# Minibinder substitutions against an HxlR family regulator

The target is a bacterial HxlR family transcriptional regulator.

Target sequence: MKRMPTSCPAEITLHVIGERWKVVIPWFLLQKTMRFSDLLHSMNGITQKMLTQQLKELERDRIVHRTVYPQVPPKVEYSLTPLGRSLEPIVEAMHRWGD

Starting binder sequence: SDEVEALLAPFEGTELYKIFKVLVKALRENNSKRDENGNPIKSLRYMRALARHLERMTKKKLPELPVEGITERLFEIVEKEQ

Predicted structure:
């Protein structure tokens, strides 16, 4: 669901959207390690700004690991931490359960 | 322990019950984790986000089940178990 009717508070709508991405992003990373652009192009309806924010929150919460390879130009990849991988059963079940 | 089972009893026999049990296990394990300095490593914000999303999806898909407020109650119980 990209937008809520105007009868819903905007703050609640953004919160709900963010909670969905916290299932979808780890779901993709269970499949493989990915760059930012890989995630952005795999996920319908997410903006670059929203993906950036979601990845920051997932890293802060120790679900996602950001790896920087010191080359020219730098290569940046995202993967699941051991904690993030341990949640595979719930991530898979919630992804299947959801829209 | 018994409080979690009482909270989840209305969901017994459903896939939702299984999902909540996986979440509870993850919460308990997360509460015990420590970094190299002995500080807690916790993902409570992430786990709460997952639980709230699950609660919302359940209200939408299975409106007959008494899921309202389950997220906050679940986290209260697990935090007391420390």
């Amino acid at each position: 669901m990209k937008r809520m009717p105007t009868s819903c508070p905007a703050e609640i709508t953004l919160h709900v959207i963010g909670e969905r991405w916290k299932v979808v992003i780890p779901w993709f990373l269970l499949q493989k390690t990915m760059r930012f652009s890989d995630l952005l192009h795999s996920m319908n309806g997410i903006t670059q700004k929203m993906l950036t924010q979601q990845l920051k929150e997932l890293e802060r919460d120790r679900i996602v690991h950001r790896t920087v390879y010191p080359q020219v130009p730098p290569k940046v990849e995202y993967s699941l931490t051991p904690l993030g991988r341990s949640l595979e059963p719930i991530v898979e079940a919630m992804h299947r359960w959801g829209d | 322990s018994d409080e979690v089972e009482a909270l989840l009893a209305p969901f017994e026999g459903t896939e939702l019950y299984k999902i909540f049990k996986v979440l509870v296990k993850a919460l308990r394990e997360n509460n015990s984790k420590r970094d190299e300095n002995g500080n807690p490593i916790k993902s409570l914000r992430y786990m709460r986000a997952l639980a709230r999303h699950l609660e919302r999806m359940t209200k939408k898909k299975l409106p007959e089940l008494p899921v309202e407020g389950i997220t906050e109650r679940l986290f209260e119980i697990v935090e007391k178990e420390q």

All structures and outcomes here are computed predictions, and none has been confirmed by experiment.

## Design 1: M57->L

The starting binder is the first reference. Its M57, on helix 3, rests against target W97 and is replaced by leucine. The design ranks about level, so the reference stays.

L57 keeps the W97 contact and also touches target G98. A branched hydrophobic side chain seems to serve as well here as the flexible methionine.

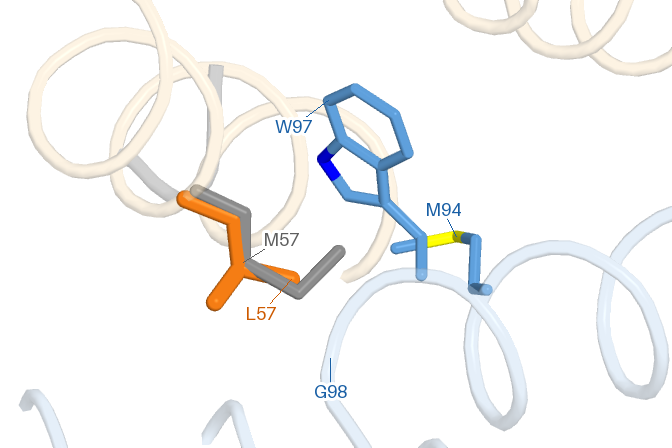
M57->L, with the old side chain in gray, the new one in orange and target M94, W97 and G98 in blue. Only one of the repeated predictions is pictured each time, with dashes for its possible hydrogen bonds; the discussion ignores those that don't recur across predictions.

## Design 2: R52->L

Binder R52 on helix 3 only grazes target E19, and leucine takes away its positive charge. The prediction puts this neither ahead nor behind, and R52 is retained.

L52 lies against E19, while binder Y46 loses contact with target D61. The charge probably contributes little when the arginine is so loosely engaged.

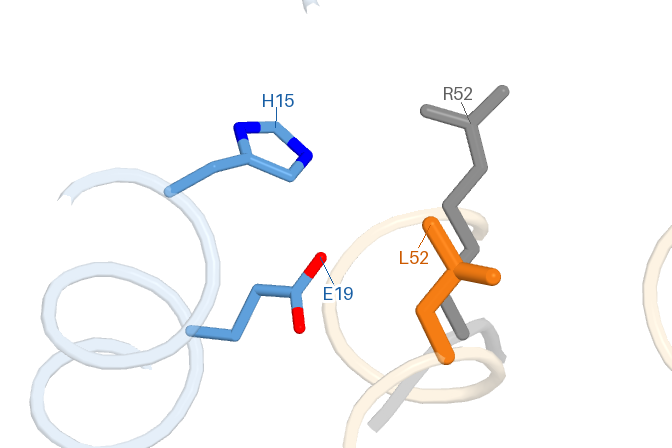
R52->L beside target H15 and E19.

## Design 3: K61->Y

On helix 3, binder K61 lies against target W97 and hydrogen bonds to its backbone. With tyrosine in its place, the design is expected to be a much weaker binder and is dropped.

Y61 has no lasting contact with the target, and binder M57 and Y46 lose their contacts with target W97 and D61, respectively. A rigid ring likely cannot reproduce the way lysine lays its chain along a surface while reaching a backbone carbonyl.

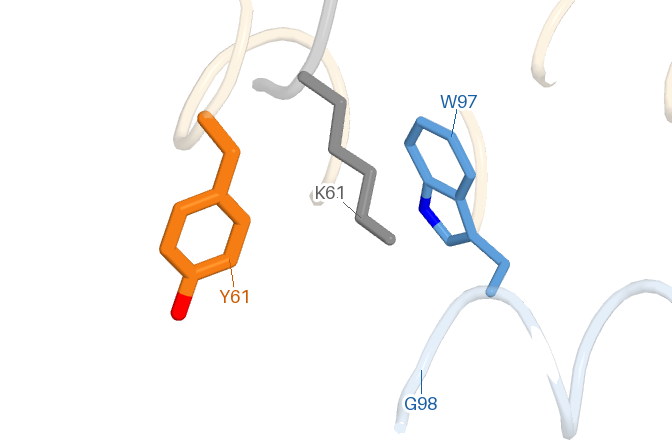
K61->Y with target W97 and G98.

## Design 4: M57->V

Binder M57, which touches target W97, now becomes the shorter valine. By the score the two are about equal, and methionine stays.

V57 still reaches W97, and binder L16 now meets that residue too. Together with the leucine result, this suggests that position 57 accepts hydrophobic side chains of several shapes.

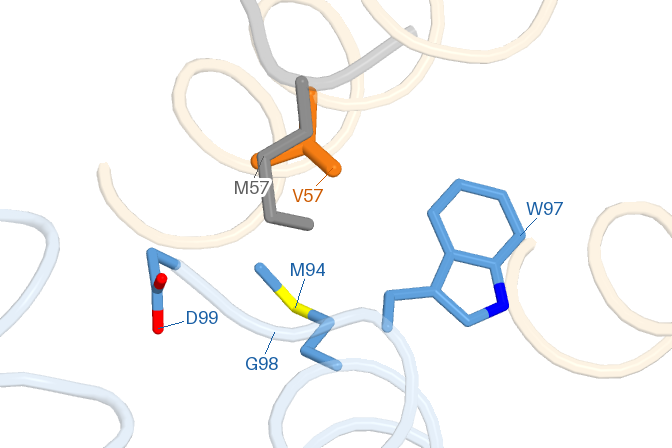
M57->V near target M94, W97, G98 and D99.

## Design 5: A26->F

Binder A26 on helix 2 makes only marginal contact with target L87, and phenylalanine adds a large ring there. The ranking hardly moves, leaving the reference unchanged.

F26 settles against L87. Binder L16, K42 and S43 gain contacts with target W97, D61 and L83, respectively, while binder Y46 loses D61. The added contacts bring no clear advantage, and they do not reveal why.

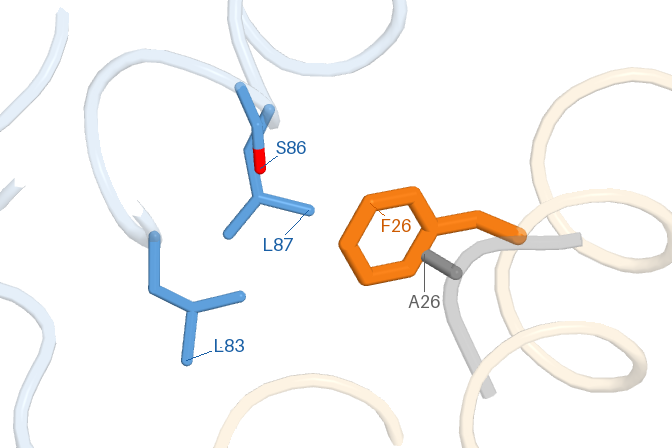
A26->F with target L83, S86 and L87.

## Design 6: E15->H

Histidine replaces binder E15, a helix 2 residue that brushes target R96. The substitution is expected to make little difference and is not carried forward.

H15 leans on target W97, but binder L62 loses that tryptophan and binder L50 loses target I90. The gain and the losses may roughly cancel.

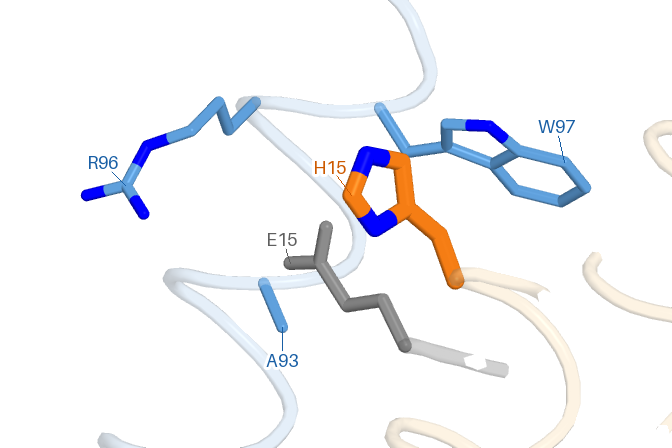
E15->H near target A93, R96 and W97.

## Design 7: K42->L

Binder K42 sits in the loop before helix 3, in faint contact with target D61 and R62. Changed to leucine, it gives a design that comes out ahead in the prediction and becomes the reference.

L42 itself only skims target L83. However, neighbouring binder S43 now touches and hydrogen bonds to target D61, and binder L50 gains target K22. The benefit may be indirect: removing a positive charge near target R62 could let the loop sit more favorably.

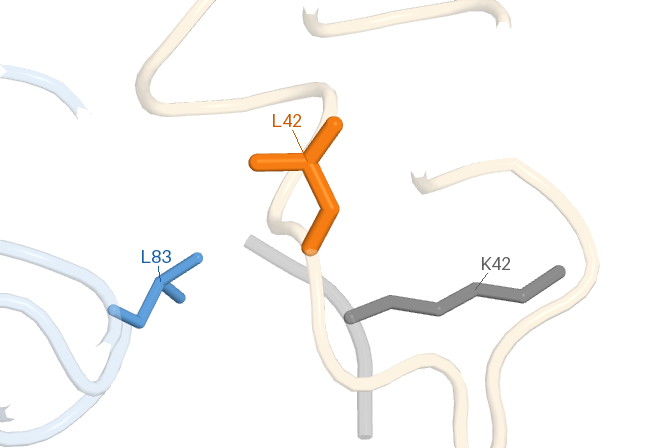
K42->L beside target L83.

## Design 8: R56->K

With L42 in place, binder R56 on helix 3 is changed to lysine. The arginine contacts target V16 and forms a salt bridge with target E19. The design ranks alongside the reference and is not kept.

K56 holds on to V16 but loses the salt bridge, despite having the same charge. That ion pair probably adds little net benefit, as is common where water competes for the charges.

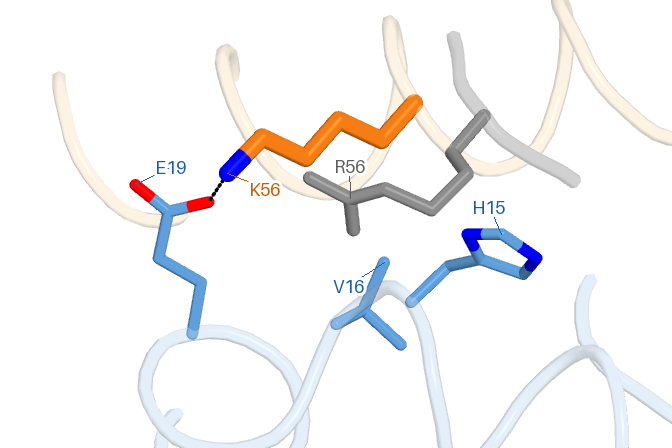
R56->K with target H15, V16 and E19.

## Design 9: H53->T

Binder H53 on helix 3 sits against target E19, R20 and M94. Substituting the smaller threonine leaves the prediction about where it was, so histidine remains.

T53 hydrogen bonds to the backbone of target E19 and touches target V23 and M94. Binder L16 gains target W97 and binder L54 gains M94, while binder L50 loses target K22. A compact polar residue apparently offers a different but comparable fit.

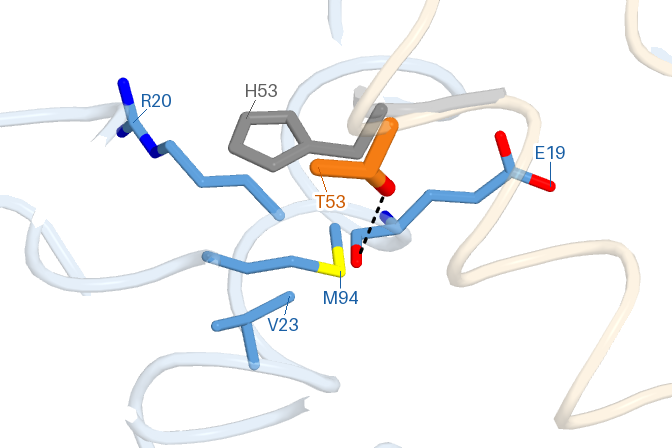
H53->T among target E19, R20, V23 and M94.

## Design 10: L50->E

In the reference, binder L50 on helix 3 contacts target K22 and M94. Glutamate puts a negative charge at this position. The design ranks far lower and is discarded.

E50 still touches M94, but it loses K22 and makes no salt bridge with it. The likely cost is stripping water from a carboxylate in largely hydrophobic surroundings. A nearby lysine does not guarantee that an acid will be welcome.

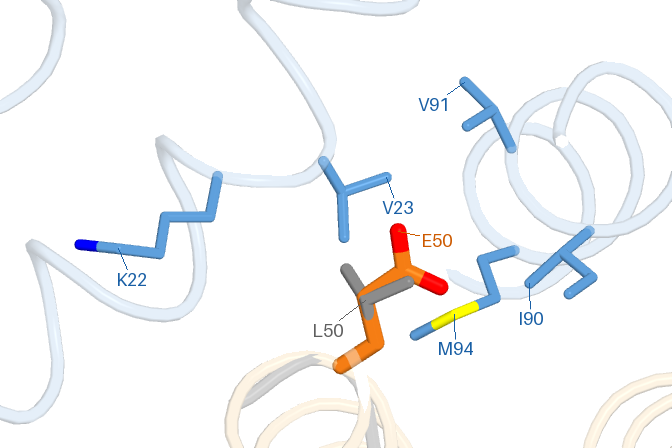
L50->E with target K22, V23, I90, V91 and M94.

## Design 11: Y46->F

Binder Y46 on helix 3 nestles among target K22, L58, D61, I63 and L87, and hydrogen bonds to the K22 backbone. Phenylalanine removes just the hydroxyl. The result is roughly a tie by the score, and tyrosine stays.

F46 keeps the same packing partners without the hydrogen bond, which suggests that the ring does most of the work.

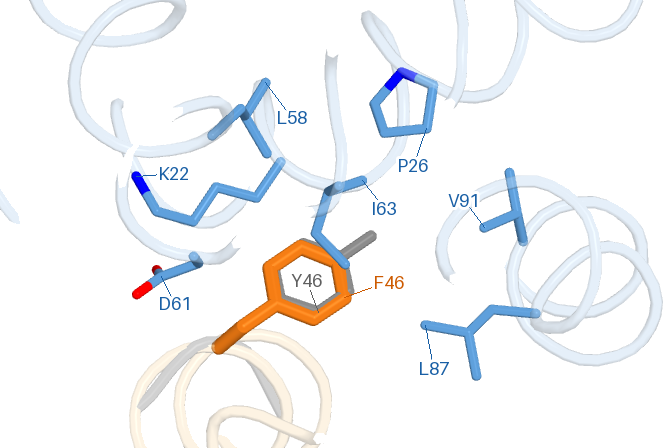
Y46->F among target K22, L58, D61, I63 and L87.

## Design 12: R56->I

Binder R56, with its contact to target V16 and its salt bridge to target E19, becomes an uncharged isoleucine. This is expected neither to help nor to hurt much, and the reference stands.

I56 touches V16, the salt bridge is gone, and binder L16 picks up target W97. As with lysine, the ion pair looks dispensable, and here the charge itself does too.

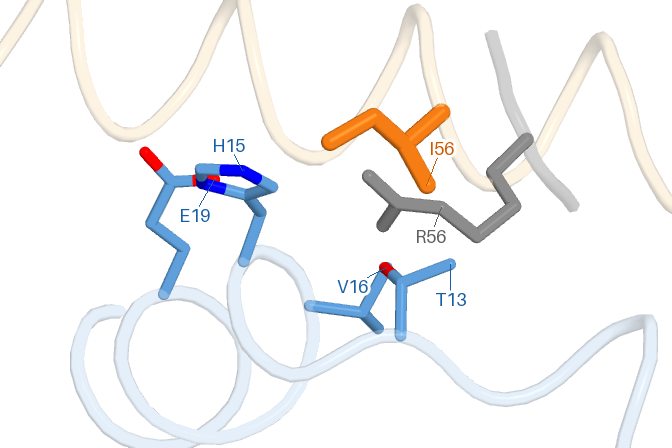
R56->I near target T13, H15, V16 and E19.

## Design 13: I19->F

Binder I19 on helix 2 fits against target A93 and W97. Phenylalanine keeps the position hydrophobic but enlarges it. The design comes out behind in the prediction, so isoleucine is retained.

F19 gives up those contacts and only grazes target M94, and binder V22 loses target P89. The ring probably fits this hydrophobic site poorly and disturbs how helix 2 meets the target.

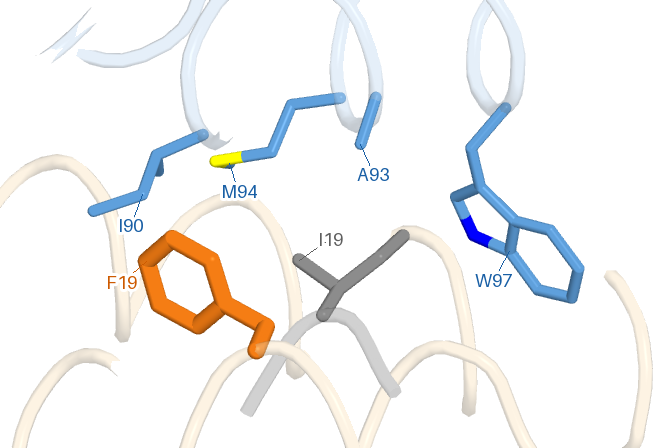
I19->F with target I90, A93, M94 and W97.

## Design 14: L16->P

Binder L16, early in helix 2, has no consistent target contact in the reference and is replaced by proline. This design is expected to be a stronger binder, and it becomes the reference, carrying both L42 and P16.

P16 rests on target W97, and binder I19 and M57 both gain target M94. Proline is often tolerated in a helix's first turn, and its ring can stack on aromatic side chains. Leucine also reaches W97 in several level-ranking designs, so the advantage may lie in how proline fixes the local backbone and seats its neighbours.

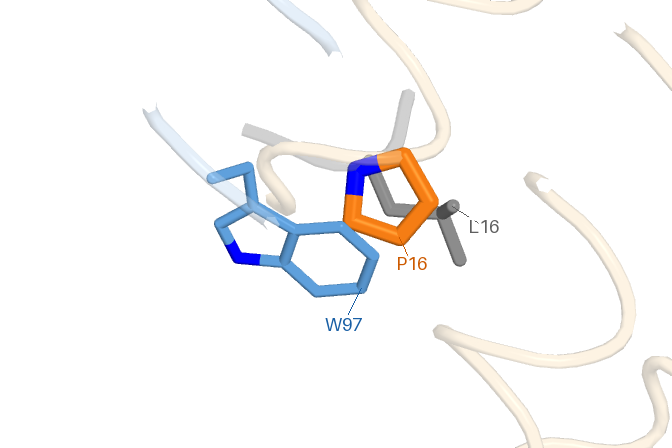
L16->P beside target W97.

## Design 15: H53->Y

Binder H53 still contacts target E19, R20 and M94 in the new reference, and this time it becomes tyrosine. By the score the design is far inferior, and it is set aside.

The prediction yields no reliable placement of the binder, so there are no new contacts to interpret. Since the smaller threonine is tolerated, a plausible inference is that tyrosine is too large for the space.

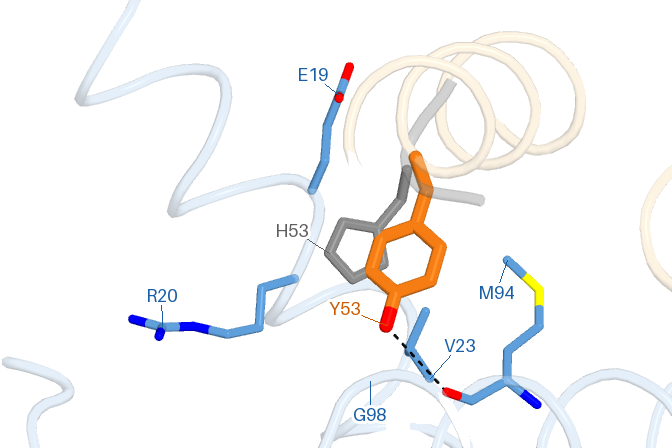
H53->Y with target E19, R20, V23, M94 and G98.

## Design 16: E72->V

Valine replaces binder E72, which lies on helix 4 without any persistent target contact. The design ranks essentially level and is not adopted.

V72 does not engage the target either, so this position probably has little bearing on the interface.

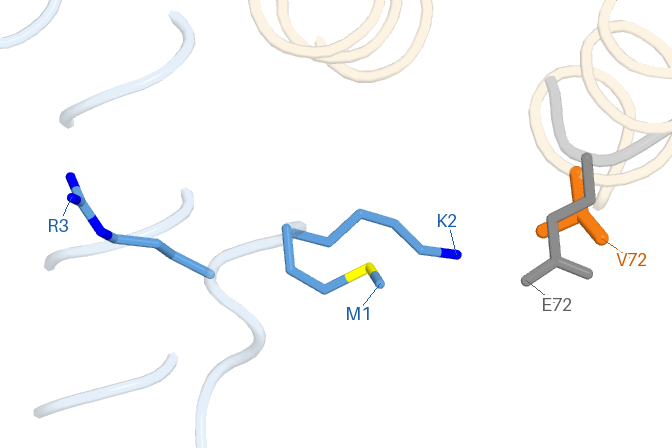
E72->V with target M1, K2 and R3.

## Design 17: V22->Y

Binder V22 on helix 2 touches target I90 and is enlarged to tyrosine. Neither version comes out clearly ahead in the prediction, so valine stays.

Y22 spans target P89 and I90, and binder M57 gains target G98. There seems to be room for a ring here, unlike at position 19, though filling it brings no evident benefit.

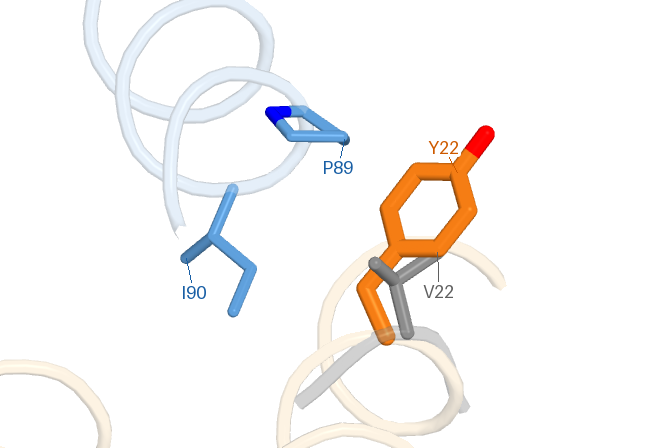
V22->Y beside target P89 and I90.

## Design 18: I19->E

Binder I19, now lying against target A93 and M94, is changed to glutamate. The substitution is expected to hurt badly and is not kept.

No trustworthy binding arrangement emerges, so contacts cannot explain the result. Burying a charge against nonpolar residues is the likely problem. Taken with the phenylalanine result, this suggests that both shape and hydrophobicity matter at position 19.

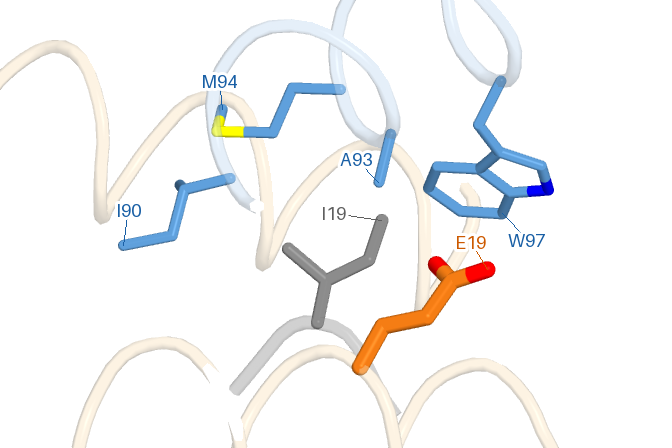
I19->E laid onto the earlier design's pose, with target I90, A93, M94 and W97.

## The best design: L16->P/K42->L

The best design carries L16->P/K42->L and ranks far higher than the starting binder, with a confidently predicted interface.

Final binder sequence: SDEVEALLAPFEGTEPYKIFKVLVKALRENNSKRDENGNPILSLRYMRALARHLERMTKKKLPELPVEGITERLFEIVEKEQ

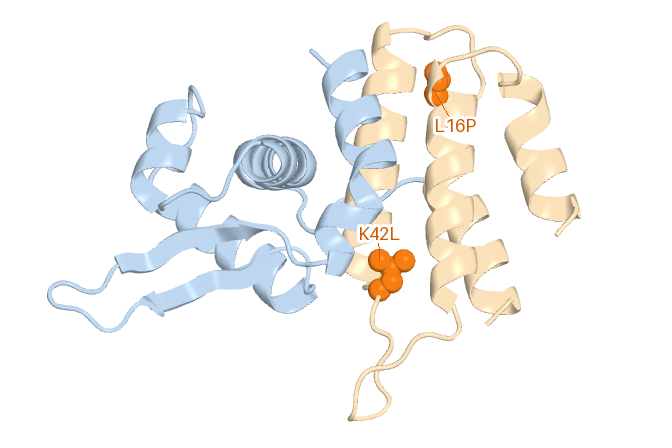
The whole final complex, with the target in pale blue, the binder in pale orange and the side chains of L16->P/K42->L as orange spheres.

## What this target wants from a binder

The predictions favor well-fitted hydrophobic side chains against target A93, M94 and W97. On the binder, that means proline at 16, isoleucine at 19 and leucine at 50, while methionine, leucine and valine all serve at 57. Lysine is favored over tyrosine at binder position 61, where it both lies along W97 and hydrogen bonds to its backbone.

The site formed by target K22, L58, D61, I63 and L87 takes an aromatic ring at binder position 46, with or without a hydroxyl. Nearby, leucine is preferred to lysine at binder position 42, probably because it helps binder S43 meet target D61. Binder position 53, facing target E19 and M94, suits a modest polar residue such as histidine or threonine.

Binder positions 15, 22, 26, 52, 56 and 72 tolerate the substitutions tried, and an extra contact or salt bridge does not by itself raise the ranking. What the predictions disfavor on the binder is a negative charge at 19 or 50, phenylalanine at 19, and tyrosine at 53 or 61.